Mutating a nanobody against a SPOR domain

The target was a SPOR domain-containing protein from Wilnyevirus: MASQYLKVVTSGKYYADSFFEYFYTFETTNPANTWVAAGVKSSVNYVVSPNFSTQDEAERYLEKLLK

The starting binder was a nanobody: QVQLVESGGGLVQAGGSLRLSCAASGRTSSIYSMGWFRQAQGKEREFVATILLINGYPYYTNSVKGRFTISRDDATNTVYLQMNSLKPEDTAIYYCAASSRRIFSGYYDASKYDYWGQGTQVTVSS

Computed backbone of the complex, before any changes:
Amino acid sequence: MASQYLKVVTSGKYYADSFFEYFYTFETTNPANTWVAAGVKSSVNYVVSPNFSTQDEAERYLEKLLK
Amino acid sequence: QVQLVESGGGLVQAGGSLRLSCAASGRTSSIYSMGWFRQAQGKEREFVATILLINGYPYYTNSVKGRFTISRDDATNTVYLQMNSLKPEDTAIYYCAASSRRIFSGYYDASKYDYWGQGTQVTVSS
Repeated sequence: MASQYLKVVTSGKYYADSFFEYFYTFETTNPANTWVAAGVKSSVNYVVSPNFSTQDEAERYLEKLLK
Repeated sequence: QVQLVESGGGLVQAGGSLRLSCAASGRTSSIYSMGWFRQAQGKEREFVATILLINGYPYYTNSVKGRFTISRDDATNTVYLQMNSLKPEDTAIYYCAASSRRIFSGYYDASKYDYWGQGTQVTVSS
């Protein structure tokens, strides 16, 4: 059951959290030394977080986002 | 419903290498991540590395980055931990763990992992 809508940062559009198949965090390459959280649909990453300077920050953000 | 079997532990000199294996069996299609925790004598169990099975993205604790590599073999439902440049501080029982959580957050948190292996001892002599 969808419990919330998430803003995708790059487009500004909102998606139900149930749209995504899974969520994870990863280090981006542009910009470098940056971590984000994303939902994934059909192998496409949809970034749902600000940029963070550490992986731990991105993970904590994702935990709070999907409580 | 999922069983994990570790292998590859042993005794090795500092600077040496070991490769741990964790084979998953049973209802493996429900597993989203597999990884490793370790517990040294007198210490709490700590996160080492994990890998997402759907996309192969790895995560590491800082103290092992550049020395340890986690990988998967999709054909055999097996995850490996290649441990290079081993130090006495890496001595511990290494446990394989698997999570069925589709929403992967808090990968360092042992409470997020649903299945655990029996552990394999790694001893690094100086």

The binder's CDR2 loop lay against a target strand running through Tyr22, Tyr24 and Phe26. CDR3 paired with that strand at Phe23 and reached a target helix bearing Gln55, Glu59, Leu62, Glu63 and Leu66. Numbering is sequential along each chain, not an antibody scheme.

All structures and outcomes were predicted by computer, not measured. Each trial mutated the best binder so far, the parent, and was compared with it.

1. Leucine in place of Tyr59, with glycine in place of Arg102, was predicted to be deleterious. The tyrosine had hydrogen-bonded to the target backbone at Thr25 and rested on Gln55, while the arginine had bonded to the backbone at Phe20. Neither replacement has a polar side chain, though the variant could not be placed reliably enough to check its contacts.

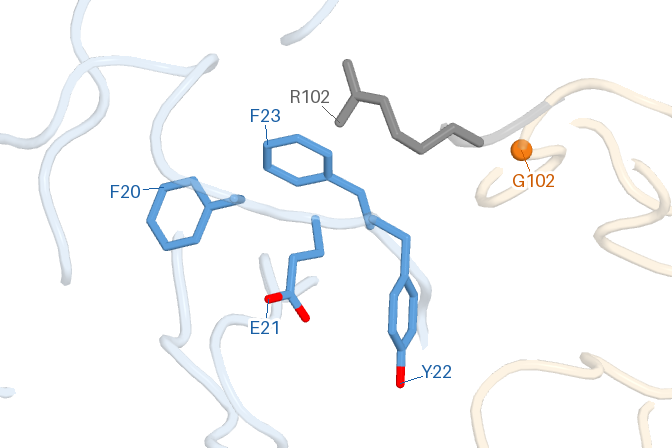
Glycine in place of Arg102 on the parent's pose, near target Phe20 to Phe23, with the old side chain gray, the new orange and target residues blue. The close-ups each come from a single predicted structure, whose polar contacts are dashed; the text follows the consensus of the predictions, so the two can differ.

2. With lysine in place of Asn55 and tryptophan in place of Tyr57, predicted affinity fell. Asn55 had hydrogen-bonded to target Tyr22. Tyr57 had lain against target Tyr24 and Phe26 and bonded to the Glu27 backbone. Larger side chains may have fitted poorly, but no dependable complex emerged.

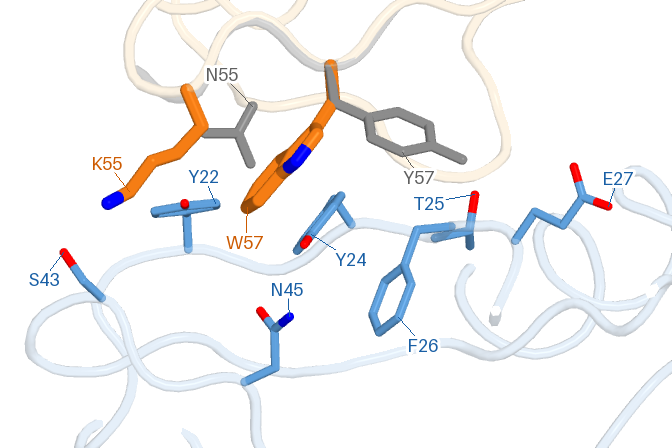
Lys55 and Trp57 on the parent's pose, near target Tyr22, Tyr24 and Phe26.

3. Glutamine in place of Arg102, plus arginine in place of Ser105, came out far behind in the prediction. The serine had nestled against target Leu62 and Glu63, where arginine might have been too bulky despite the attractive charge. Arg102's backbone bond was also at risk, and the pose was too uncertain to separate these explanations.

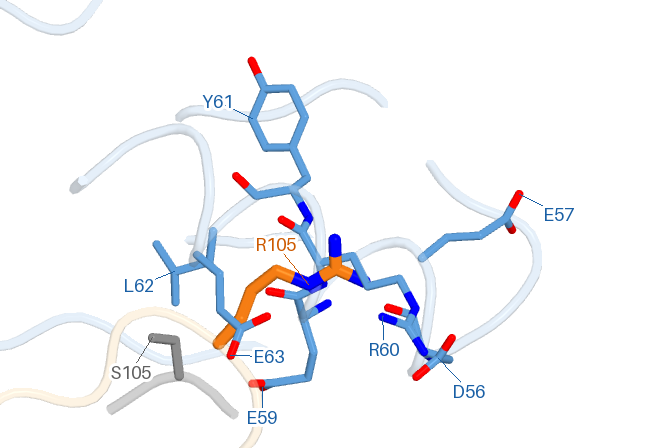
Arg105 on the parent's pose, near target Glu59, Leu62 and Glu63.

4. Phenylalanine in place of Tyr57 and histidine in place of Tyr59 were expected to reduce affinity. Both kept a ring but lacked the tyrosine hydroxyl, suggesting that the bonds to the target backbone at Glu27 and Thr25 mattered. The new contacts could not be established.

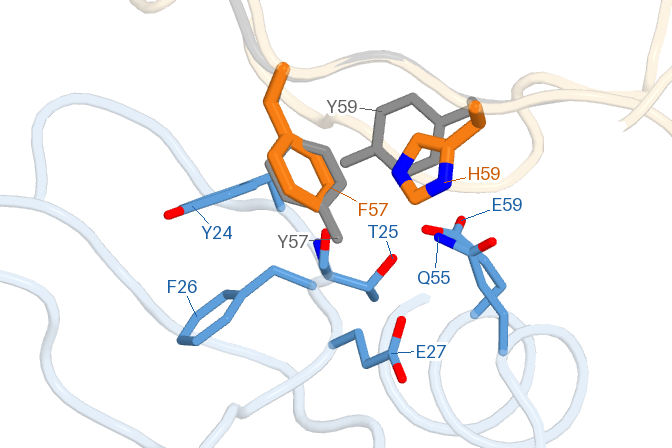
Phe57 and His59 on the parent's pose, near target Tyr24 to Glu27.

5. Isoleucine in place of Asn55, with glutamate in place of Phe104, was greatly inferior by the score. Isoleucine cannot repeat asparagine's side-chain bond to target Tyr22. Phe104 had paired with target Phe23 through its backbone, which glutamate could also do, but a negative charge plausibly suited this acidic site poorly. The binder's position was unresolved.

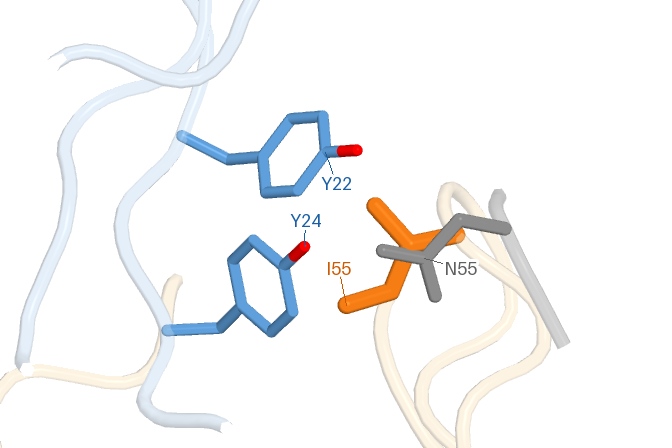
Ile55 on the parent's pose, beside target Tyr22 and Tyr24.

6. For isoleucine in place of Leu52 and leucine in place of Tyr57, the prediction was a drop in affinity. Leu52 had touched target Tyr24, and its replacement only rearranged the branching, whereas position 57 gave up both ring and hydroxyl. Without a trustworthy pose, neither could be singled out.

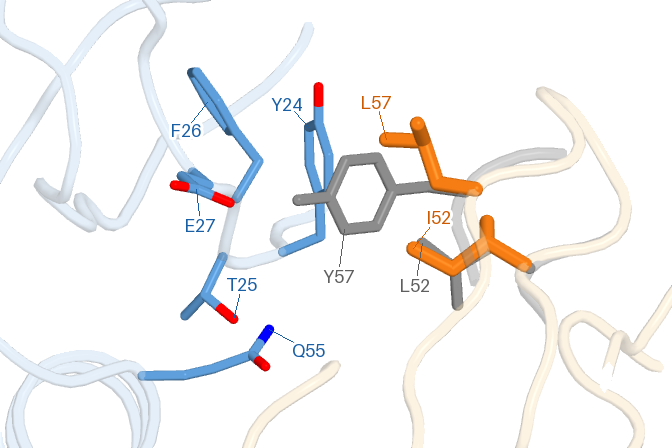
Ile52 and Leu57 on the parent's pose, near target Tyr24 and Phe26.

7. Arginine in place of Leu52, alongside histidine in place of Tyr57, was predicted to be strongly deleterious. Both original residues had packed against target Tyr24. More polar replacements may have spoiled that hydrophobic patch, although their placement remained uncertain.

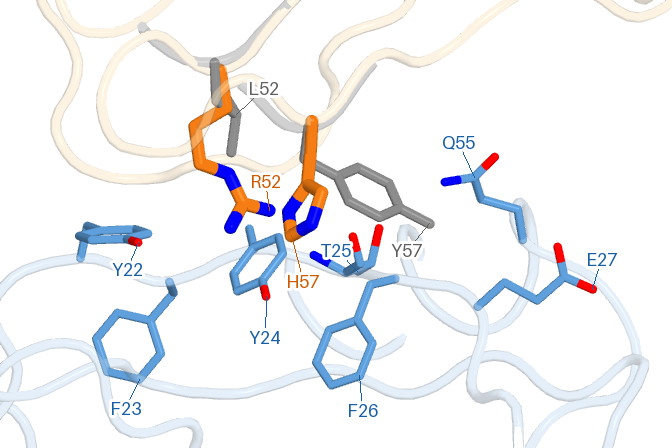
Arg52 and His57 on the parent's pose, near target Tyr22, Tyr24 and Phe26.

8. Lysine in place of Arg102 and arginine in place of Gly106 came out behind in the prediction. Lysine kept the charge but offered fewer hydrogen-bonding options toward the target's Phe20 backbone. Gly106 had bonded to target Glu59 through its own backbone, as arginine also could. No convincing arrangement showed which mutation was responsible.

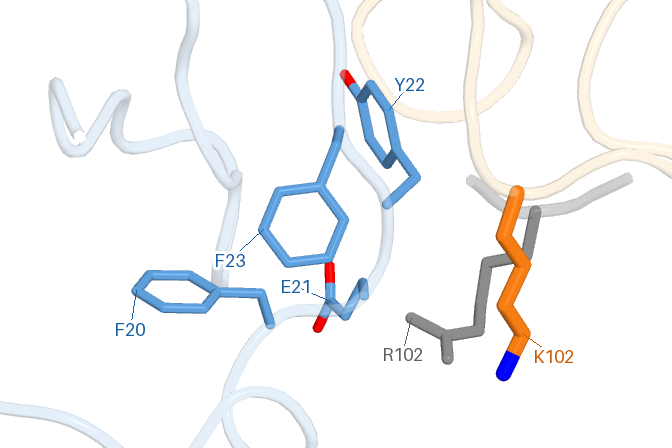
Lysine in place of Arg102, near target Phe20 to Phe23.

9. Isoleucine in place of Asn55, now with lysine in place of Tyr57, was predicted to be roughly neutral. Ile55 merely grazed target Tyr22 and Tyr24, Lys57 found no stable partner, and Tyr59 lost its backbone bond. New packing, including Tyr32 on target Tyr22 and Phe104 on target Tyr24, may have compensated. The parent was retained.

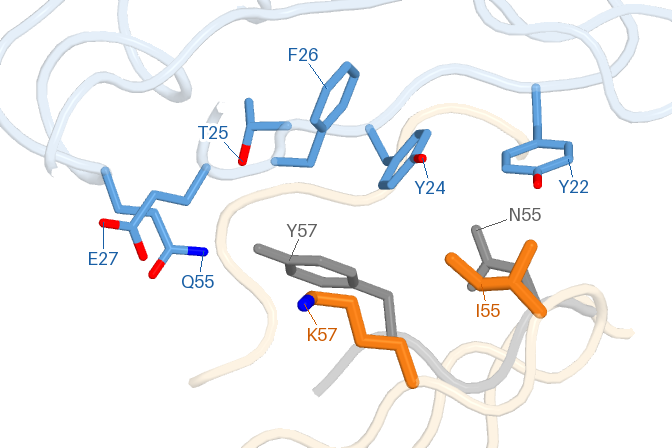
Ile55 and Lys57, near target Tyr22, Tyr24 and Phe26.

10. With glycine in place of Ile54 and isoleucine in place of Ser105, predicted affinity rose sharply. Ile105 covered target Glu59 as well as Leu62 and Glu63, plausibly because it offered more hydrophobic surface to leucine and the glutamates' carbon stems. Gly54 largely withdrew from target Tyr22, while Tyr32 settled against that ring and Asn55 gained bonds to target Tyr22 and Tyr24. Although Lys112 lost its salt bridge to target Glu63, this became the parent.

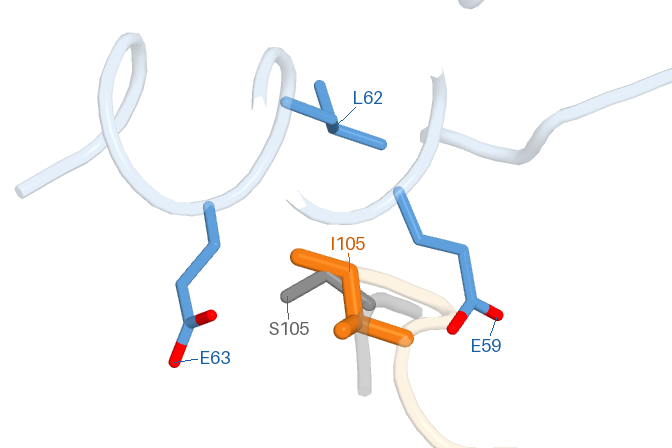
Isoleucine in place of Ser105, beside target Glu59, Leu62 and Glu63.

11. Tyrosine in place of Phe104, with methionine in place of Ile105, was expected to reduce affinity greatly. Tyr104 kept the backbone pairing with target Phe23 but no longer packed on Tyr24. Met105 lost target Glu59, and Tyr32 left target Tyr22. Even these conservative mutations apparently loosened a close fit.

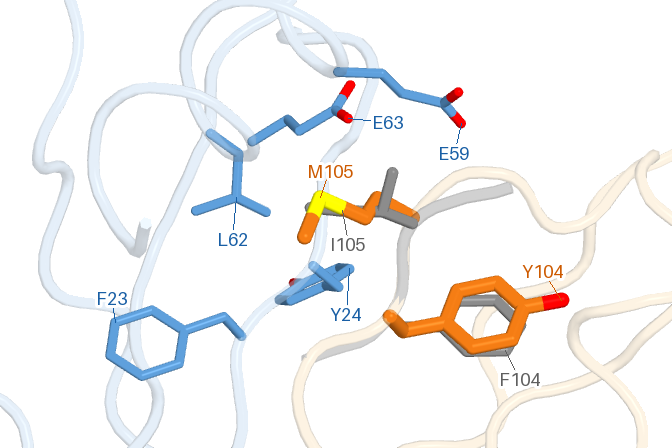
Tyr104 and Met105, near target Phe23, Tyr24, Glu59, Leu62 and Glu63.

12. Isoleucine in place of Leu52 and arginine in place of Gly106 were predicted to be beneficial, and both were carried forward. Ile52 reached target Tyr22 in addition to Tyr24. Where glycine had offered a backbone bond to target Glu59, Arg106 formed a salt bridge with Glu63. Each mutation had appeared in an earlier losing pair, so its partner or the parent probably mattered.

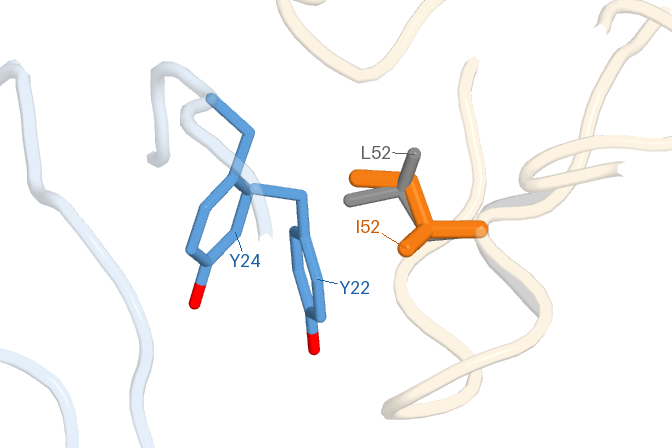
Isoleucine in place of Leu52, beside target Tyr22 and Tyr24.

13. Leucine in place of Ile52, together with tyrosine in place of Ile103, was inferior by the score. The restored leucine lost target Tyr22. Tyr103 kept contact with target Leu66, added Phe23 and hydrogen-bonded to Asp17, while Arg102 gained bonds to the target backbone. Those gains left the result poorly explained, unless the packing at 52 outweighed them.

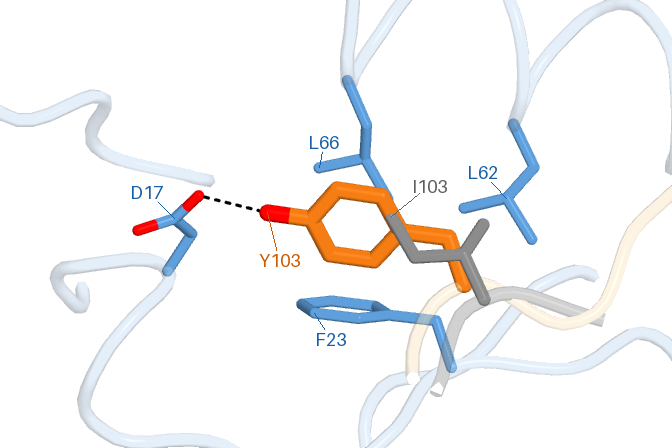
Tyrosine in place of Ile103, near target Asp17, Phe23 and Leu66.

14. Arginine in place of Tyr32, in CDR1, and isoleucine in place of Phe104 came out ahead in the prediction, giving a new parent. Arg32 took over the packing on target Tyr22. Ile104 preserved the pairing with target Phe23 and touched both Tyr22 and Tyr24, perhaps because branched side chains suit strands. Arg102 also reached the target's Asp17 backbone and Ile103 met Leu62, though Ile105 lost Leu62 and Tyr59 lost Gln55.

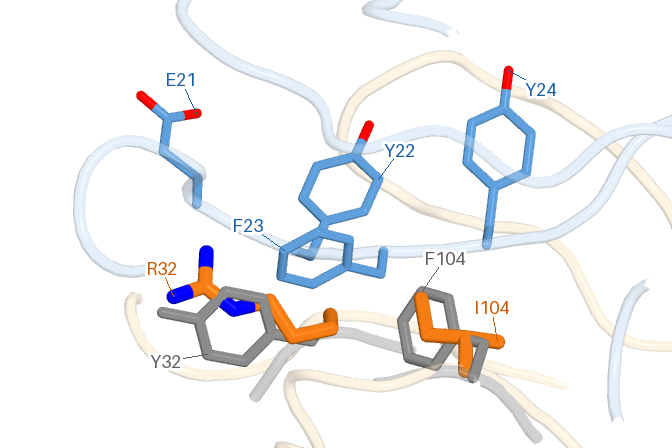
Arg32 and Ile104, near target Glu21 to Tyr24.

15. With asparagine in place of Tyr57 and threonine in place of Arg102, predicted affinity fell steeply. Asn57 held none of tyrosine's contacts. Arg102 had bonded to the target backbone at Asp17, Phe20 and Phe23 and lain on Tyr22, whereas threonine only brushed Phe23 and Tyr24. The binder shifted, consistent with losing two anchors at once.

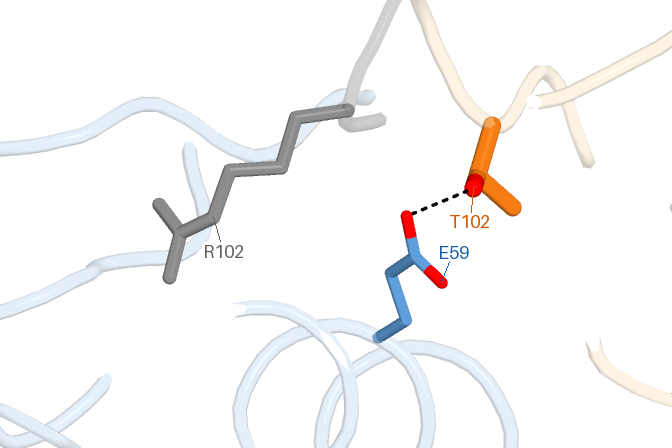
Threonine in place of Arg102, with target Glu59 and the parent laid onto the variant's pose.

16. Tryptophan in place of Arg102 and serine in place of Ile105 were expected to reduce affinity substantially. Tryptophan lacks arginine's flexible, many-pronged hydrogen bonding, and serine offered less surface to target Glu59 and Glu63. Either could have mattered, since no reliable binding mode was found.

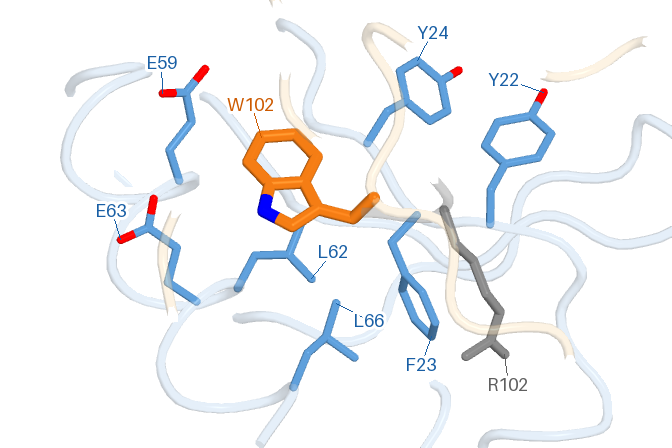
Tryptophan in place of Arg102, with target Tyr22 to Tyr24, Leu62 and Leu66.

17. Proline in place of Gly54, plus isoleucine in place of Tyr57, came out behind in the prediction. Proline packed on target Tyr22, which glycine had only skimmed. Ile57, however, kept just Tyr24, losing target Phe26 and the Glu27 backbone bond. Asn55 and Ile104 also lost target Tyr24, suggesting a wider loosening.

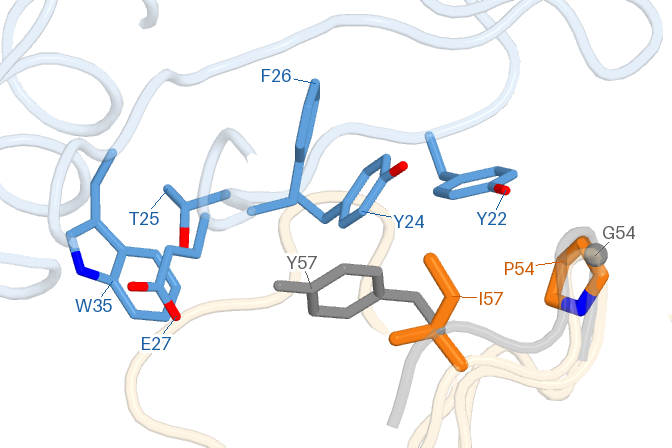
Pro54 and Ile57, near target Tyr22, Tyr24, Phe26 and Trp35.

The best design came from trial 14. It carried Arg32, Ile52, Gly54, Ile104, Ile105 and Arg106, had a confidently modelled interface, and was predicted to be far superior to the start.

Its sequence was: QVQLVESGGGLVQAGGSLRLSCAASGRTSSIRSMGWFRQAQGKEREFVATIILGNGYPYYTNSVKGRFTISRDDATNTVYLQMNSLKPEDTAIYYCAASSRRIIIRYYDASKYDYWGQGTQVTVSS

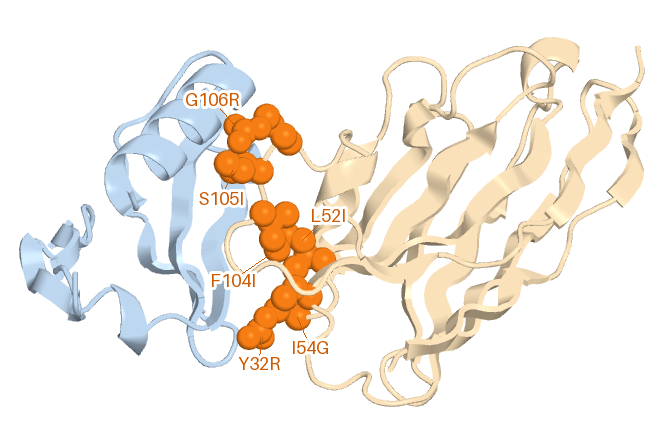
The final complex, with the target pale blue, the binder pale orange and side chains differing from the start as orange spheres.

Mutations always came in pairs, so individual preferences remained inferences. Along the target strand, the predictions favored isoleucine at binder positions 52 and 104 against Tyr22 and Tyr24, supported by Arg32, a small residue at 54 and a hydrogen bond from Asn55. They also favored engaging the target backbone through Tyr57, Tyr59, Arg102 and the main chain at 104. Every pair that replaced Arg102 or Tyr59 fared worse, and replacing Tyr57 at best broke even.

Against the target helix, the predictions favored isoleucine at binder positions 103 and 105, arginine at 106 to meet Glu63, and the unchanged Tyr107 on Gln55. They argued against arginine at 52, tyrosine at 103, glutamate or tyrosine at 104, and arginine, methionine or serine at 105. Overall, they favored compact, branched hydrophobic side chains bordered by long ones that could hydrogen-bond to the target's backbone.